Researcher: The target is a DUF861 domain-containing protein from Pseudaminobacter arsenicus: MVRIHEANAEKVTTNDLPTRTDGNPVHDSWPVFKNVNEKVRSGIWQSSAGAWVTEISGYTEFCYLIEGEALVTDQDGRVNHIKAGDAFVMPDGFTGRWEVAQFVKKYFVIANT

The starting design is a 63-residue minibinder: MLEFLSPSLSDEELRRRARIGMAFLFRLQKAGKLTAKESVKAQIEVLRRYRKIMEEQKKKKQQ

Modelled complex:
Amino acid sequence: MVRIHEANAEKVTTNDLPTRTDGNPVHDSWPVFKNVNEKVRSGIWQSSAGAWVTEISGYTEFCYLIEGEALVTDQDGRVNHIKAGDAFVMPDGFTGRWEVAQFVKKYFVIANT
Amino acid sequence: MLEFLSPSLSDEELRRRARIGMAFLFRLQKAGKLTAKESVKAQIEVLRRYRKIMEEQKKKKQQ
Repeated sequence: MVRIHEANAEKVTTNDLPTRTDGNPVHDSWPVFKNVNEKVRSGIWQSSAGAWVTEISGYTEFCYLIEGEALVTDQDGRVNHIKAGDAFVMPDGFTGRWEVAQFVKKYFVIANT
Repeated sequence: MLEFLSPSLSDEELRRRARIGMAFLFRLQKAGKLTAKESVKAQIEVLRRYRKIMEEQKKKKQQ
């Protein structure tokens, strides 16, 4: 059994992607688990305030929001307000825009599809 | 918008221009000149163009 906890991974920070269109959001991840072929990955991710676009290709992502909230607009123009306690899936082929006013932290599971 | 992202640009300049382009499209949405659907779609097309150029440049550097 692998516990998903920040102490079980080294933090990885990214902030150089062009997808970060507003503010200076800092994206941190803790890649706690990878299976042997690395097709299944799980951990913790967080962002400071800002906005960015996302395209998911070649994988599907399950998320559970631990803390904070976000607005996620999909390519159909539907705005989803996601808050702590919400679970959601970004399936393979998902495109959208995230907006975070203060902070967001989530558990994730990514599986290649 | 033609030639805004070009294979002749450095990686840093490509990244900077892609960010500017996507940010501009979101500003048009906030000004009421694009719907949310139009804005997201257009921003994703900029991202896809950026990624395609970067992948092509990576292949050339590996020759």

Where does it sit?

Modeller: All structures and binding effects here are computed predictions, not measurements. Binder helix 1 lies along the target's Asp16 to Asp22 loop and sets its Phe26 against target Arg97 and Glu99. Helix 2 crosses the target's strands, placing its Val40 on target Thr73 and Gly96, and its Ile44 on target Val53, Glu55 and Thr95. Each mutant is made from the best binder so far, the incumbent.

Researcher: In which direction does Arg15Leu/Met22Leu push binding?

Modeller: Downward, in the prediction. Leu15 still touches target Pro18, while Leu22 moves from that proline to target Thr19. Binder Arg19 trades its hydrogen bonds to the backbone of target Arg20 and Gly23 for contacts with target Asp16. Neither edit can be blamed alone.

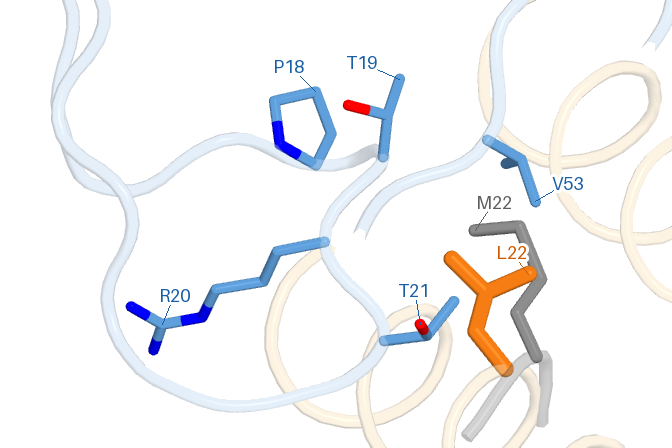
Met22Leu near target Pro18, Thr19 and Thr21, with the old side chain gray, the new one orange and target residues blue. Only one of the repeated predictions is pictured each time, with dashes for its possible hydrogen bonds; the discussion ignores those that don't recur across predictions.

Researcher: Is Phe26Ala/Tyr50Leu likely to hurt the interaction?

Modeller: Yes, it is predicted to. Ala26 loses target Glu99 and only grazes Arg97, and Leu50 hardly reaches target Pro18. Removing both rings probably leaves too little packing surface.

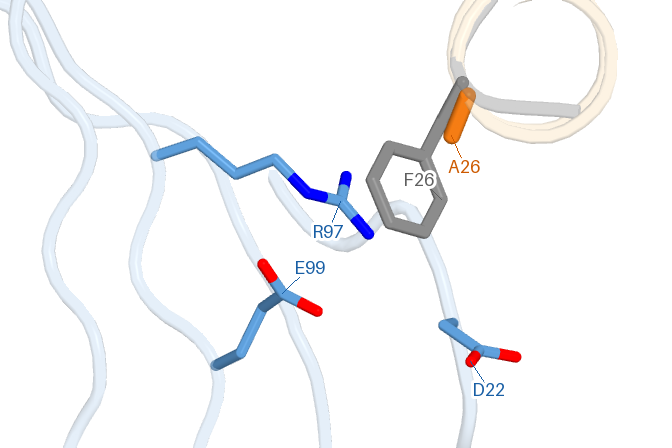
Phe26Ala near target Asp22, Arg97 and Glu99.

Researcher: Does Val40Glu/Ile44Leu make a weaker binder?

Modeller: Yes, a far weaker one is expected, with no reliable placement on the target. Burying a charge where valine meets target Thr73 and Gly96 could be costly, though leucine's different shape may also matter.

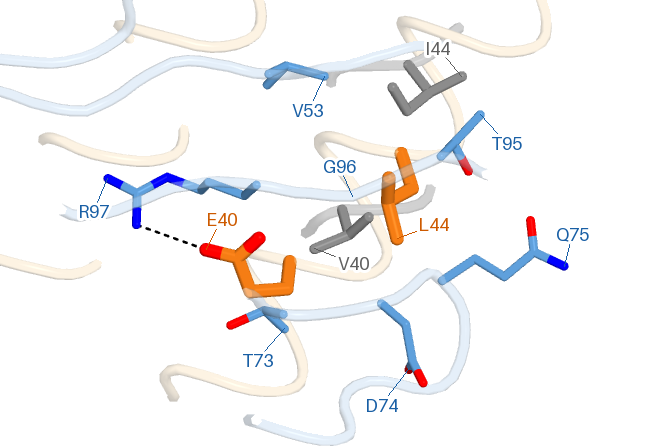
Val40Glu/Ile44Leu near target Val53, Thr73, Thr95 and Gly96.

Researcher: Which binds more tightly, Arg19Ser/Lys37Tyr or the incumbent?

Modeller: The incumbent, by a large predicted margin. The mutant's position is uncertain, but serine may be too short to replace Arg19's bonds to the target loop, and tyrosine removes a positive charge beside target Asp76.

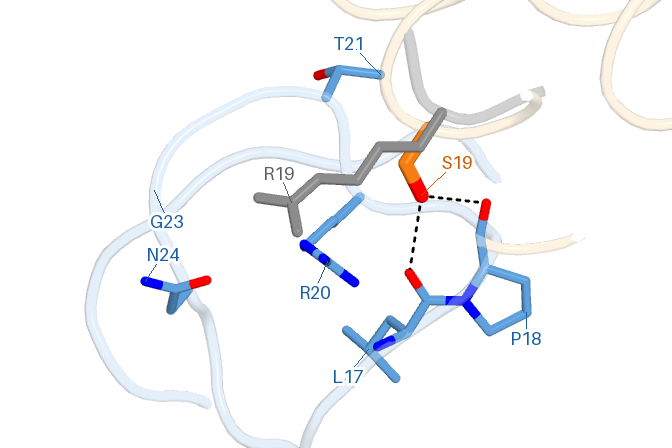
Arg19Ser near target Pro18, Arg20 and Gly23.

Researcher: Does Arg27Gln/Lys37Phe help or hurt?

Modeller: It hurts badly in the prediction, leaving no dependable complex. Binder Arg27 has no lasting target contact, so suspicion falls on another ring replacing the lysine beside target Asp76, although that edit is not isolated.

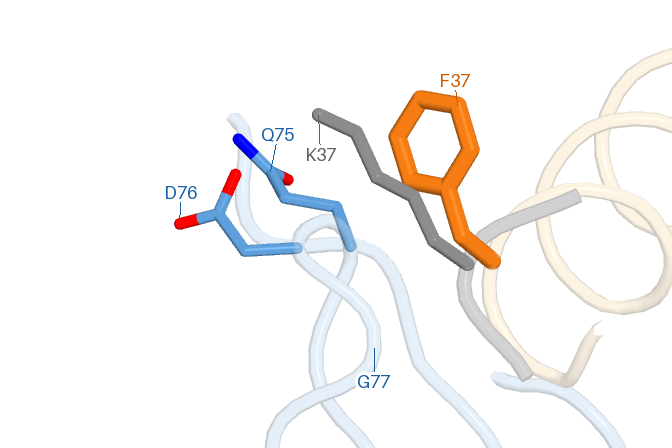
Lys37Phe near target Gln75, Asp76 and Gly77.

Researcher: Which way does Met22Leu/Phe26Leu move binding?

Modeller: Sharply downward, as modelled. The original side chains cover target Pro18, Thr21, Arg97 and Glu99. The leucines may fit that surface poorly, but the mutant docks too uncertainly to show how.

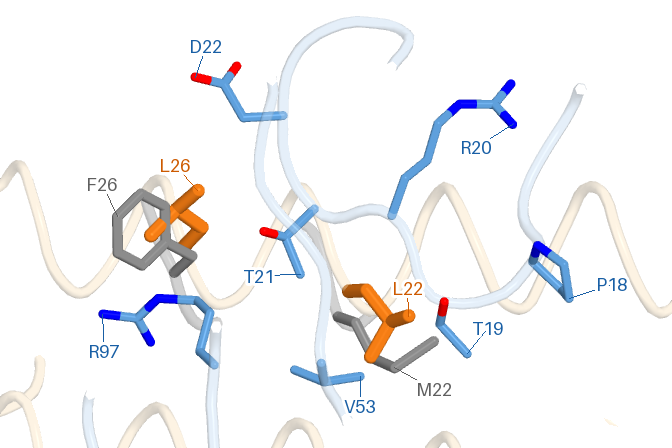
Met22Leu/Phe26Leu near target Pro18, Thr21 and Arg97.

Researcher: Is Lys37Arg/Tyr50Leu likely to harm the interaction?

Modeller: No, predicted binding stays about the same, and the starting design remains the incumbent. Arg37 keeps a positive charge against target Asp76. Leu50 again nearly loses target Pro18, which hints that Phe26Ala is the costly half of Phe26Ala/Tyr50Leu.

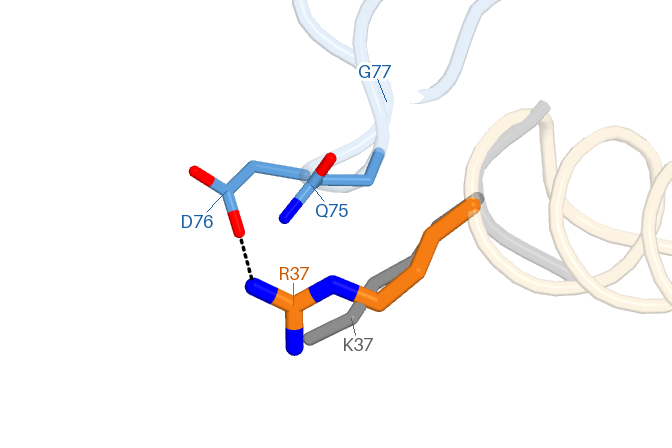
Lys37Arg near target Gln75, Asp76 and Gly77.

Researcher: Does Phe26Leu alone weaken the binder?

Modeller: Yes, predicted binding is far weaker, with no trustworthy bound arrangement. A flat ring probably suits the surface of target Arg97 and Glu99 better than branched leucine. The contacts don't explain why the alanine mutant suffers less.

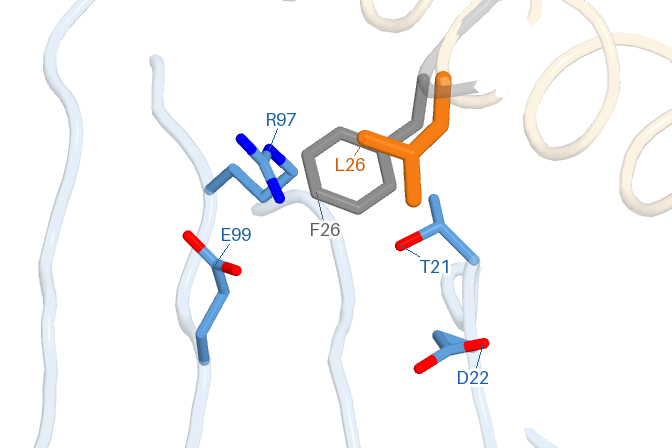
Phe26Leu near target Thr21, Asp22, Arg97 and Glu99.

Researcher: Between Ile44Thr/Tyr50Phe and the incumbent, which holds tighter?

Modeller: The incumbent is predicted to. Phe50 still rests on target Pro18, but Thr44 keeps only target Thr95, losing Val53 and Glu55. A smaller, more polar side chain seems to cover this strand surface less well.

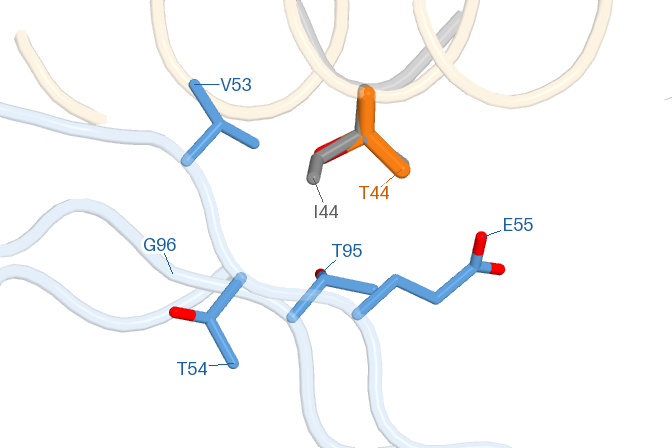
Ile44Thr near target Val53, Glu55 and Thr95.

Researcher: Does Arg15Lys/Gln29Glu help or hurt?

Modeller: It helps predicted binding, and both edits carry forward. Lys15 keeps target Pro18 and adds a salt bridge to Asp16. Glu29 pairs with target Arg97, where glutamine has no steady contact. Binder Arg19 also bridges to target Asp16, giving up its earlier backbone bonds. Better charge matching is a plausible reason, but the credit cannot be divided.

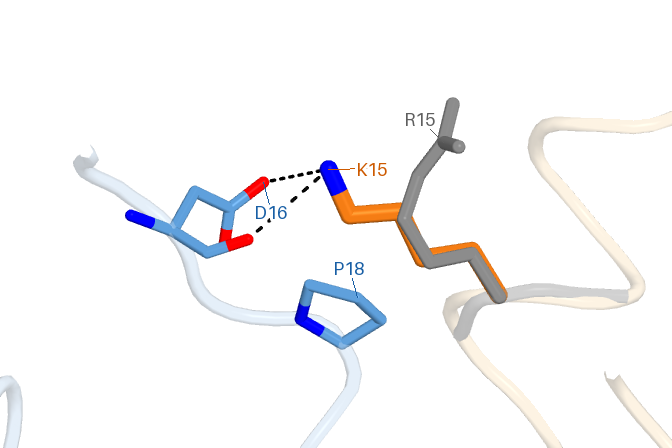
Arg15Lys near target Asp16 and Pro18.

Researcher: In which direction does Phe26His/Lys37Asp push binding?

Modeller: Downward, by the computation. His26 hydrogen-bonds to target Thr21 and Glu99 but loses phenylalanine's contacts with target Asp22 and Ala51. Asp37 still touches target Asp76, now acid against acid. Either change could outweigh the new bonds.

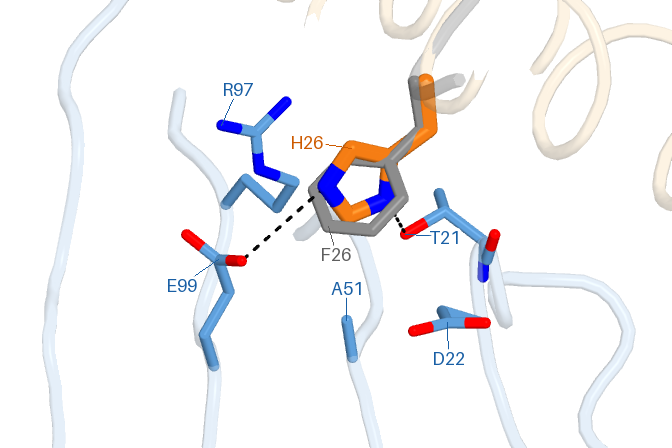
Phe26His near target Thr21, Asp22, Ala51, Arg97 and Glu99.

Researcher: Would Phe26Gln/Lys30Glu hurt the interaction?

Modeller: Yes, that is the prediction. Gln26 touches only target Thr21, giving up the ring's broad coverage. Glu30 ends lysine's repulsion with target Arg97, but loses its salt bridge to target Glu99 and sits near the target's negative Asp22.

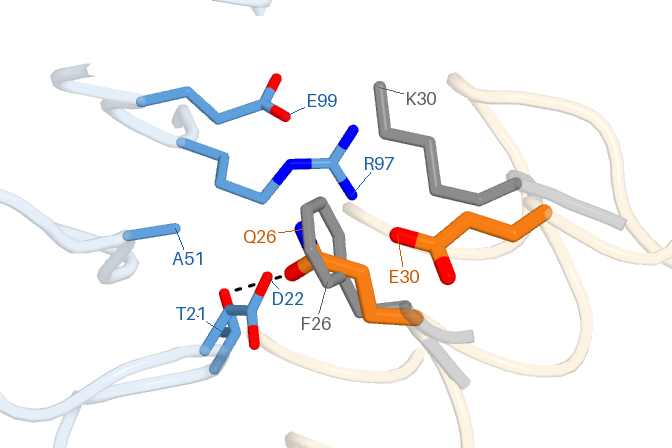
Phe26Gln/Lys30Glu near target Thr21, Asp22, Arg97 and Glu99.

Researcher: Is Arg19Trp/Val40Ile a weaker binder?

Modeller: Not weaker, just about equivalent as modelled, so the incumbent stays. Trp19 lies against target Arg20, shedding both the repulsion there and the salt bridge to target Asp16, which may cancel out. Ile40 keeps valine's contacts with target Thr73, Gly96 and Arg97.

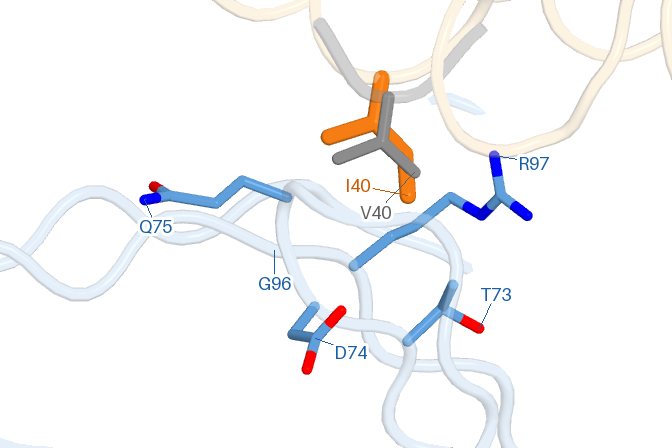
Val40Ile near target Thr73, Gly96 and Arg97.

Researcher: Compare Ser8Asp/Met22Gly with the incumbent: which binds more tightly?

Modeller: The mutant is predicted to, and it becomes the incumbent. Binder position 8, in a loop, makes no stable target contact either way. Gly22 loses target Thr19 and only brushes Thr21, which binder Gln43 now reaches. Removing bulk might let the target loop settle, but the contacts don't clearly explain the gain.

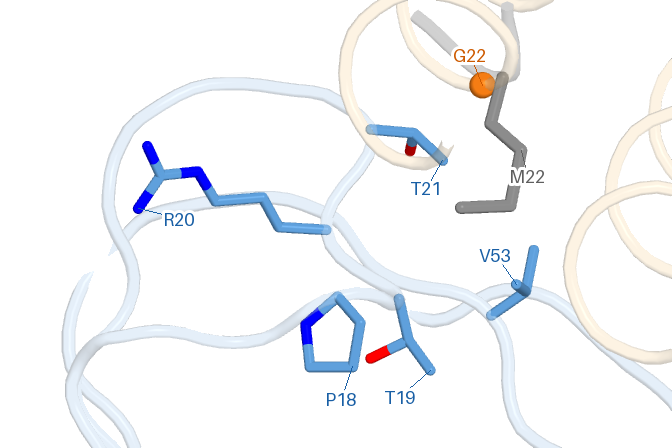
Met22Gly near target Thr19, Thr21 and Val53.

Researcher: Does Arg19Gln help or hurt?

Modeller: It helps, according to the prediction, and is kept. Gln19 preserves the hydrogen bonds that arginine now makes to the backbone of target Asp16 and Leu17. It loses the salt bridge but adds hydrogen bonds to target Asp16 and Arg20. A neutral amide probably suits a loop carrying both charges, since it can bond to each and repels neither.

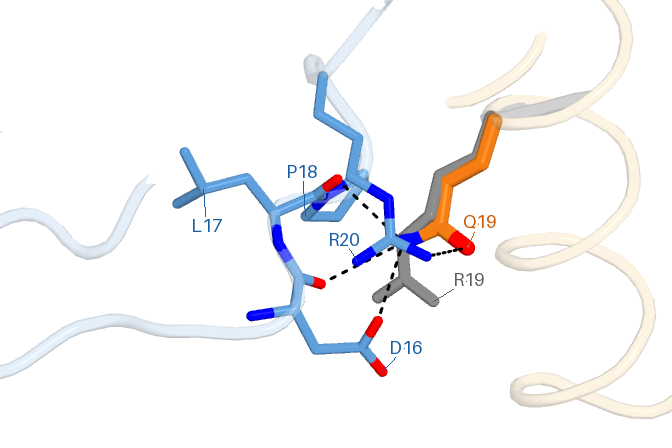
Arg19Gln near target Asp16, Leu17, Pro18 and Arg20.

Researcher: Which way does Glu12Phe push binding?

Modeller: Nowhere much in the prediction, so it is not kept. Repulsion with target Asp16 disappears, but Phe12 finds no steady partner, and binder Arg16 comes near the like charge of target Arg20.

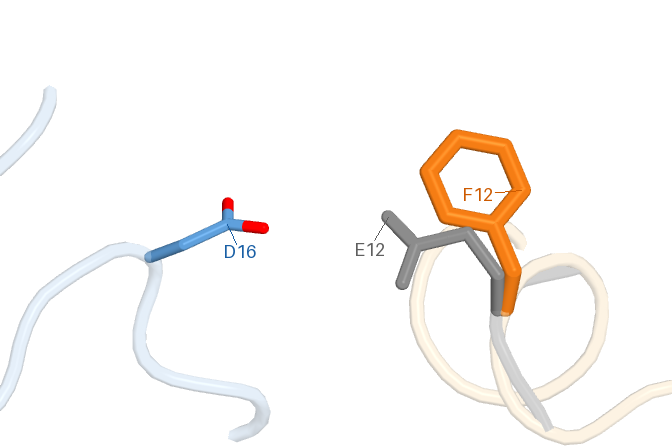
Glu12Phe near target Asp16.

Researcher: Which design is best overall?

Modeller: The one carrying Ser8Asp/Arg15Lys/Arg19Gln/Met22Gly/Gln29Glu, which is predicted to bind far better than the start and has a confidently modelled interface: MLEFLSPDLSDEELKRRAQIGGAFLFRLEKAGKLTAKESVKAQIEVLRRYRKIMEEQKKKKQQ

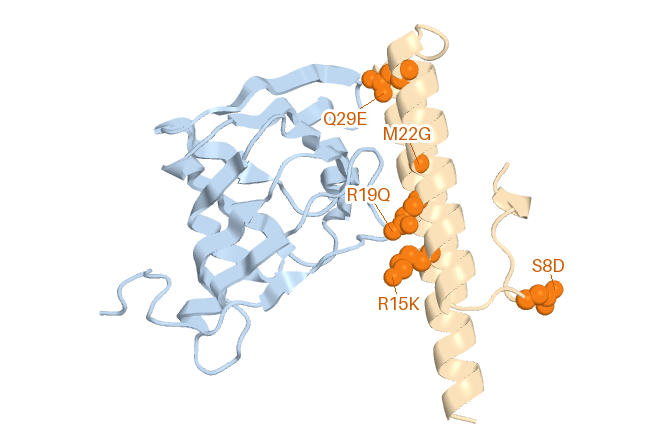
The final complex, with the target pale blue, the binder pale orange and side chains that differ from the start as orange spheres.

Researcher: What does this target want from a binder?

Modeller: On binder helix 1, the predictions favor phenylalanine at 26 against target Arg97 and Glu99, and neutral, hydrogen-bonding glutamine at 19 along the target loop. Single edits support both. Paired edits suggest matching charges around them: binder Lys15, Glu29 and Lys30 facing target Asp16, Arg97 and Glu99 respectively. Binder position 22 can be as small as glycine, at least alongside Asp8.

On helix 2, again from paired edits, they favor lysine or arginine at 37 beside target Asp76, valine or isoleucine at 40, and isoleucine at 44 over the strands. Binder Arg48 keeps its salt bridge to target Glu55 but is untested, while position 50 looks more tolerant. The predictions argue against replacing Phe26 and, less directly, against rings or acids at 37 and charged or polar side chains at 40 and 44.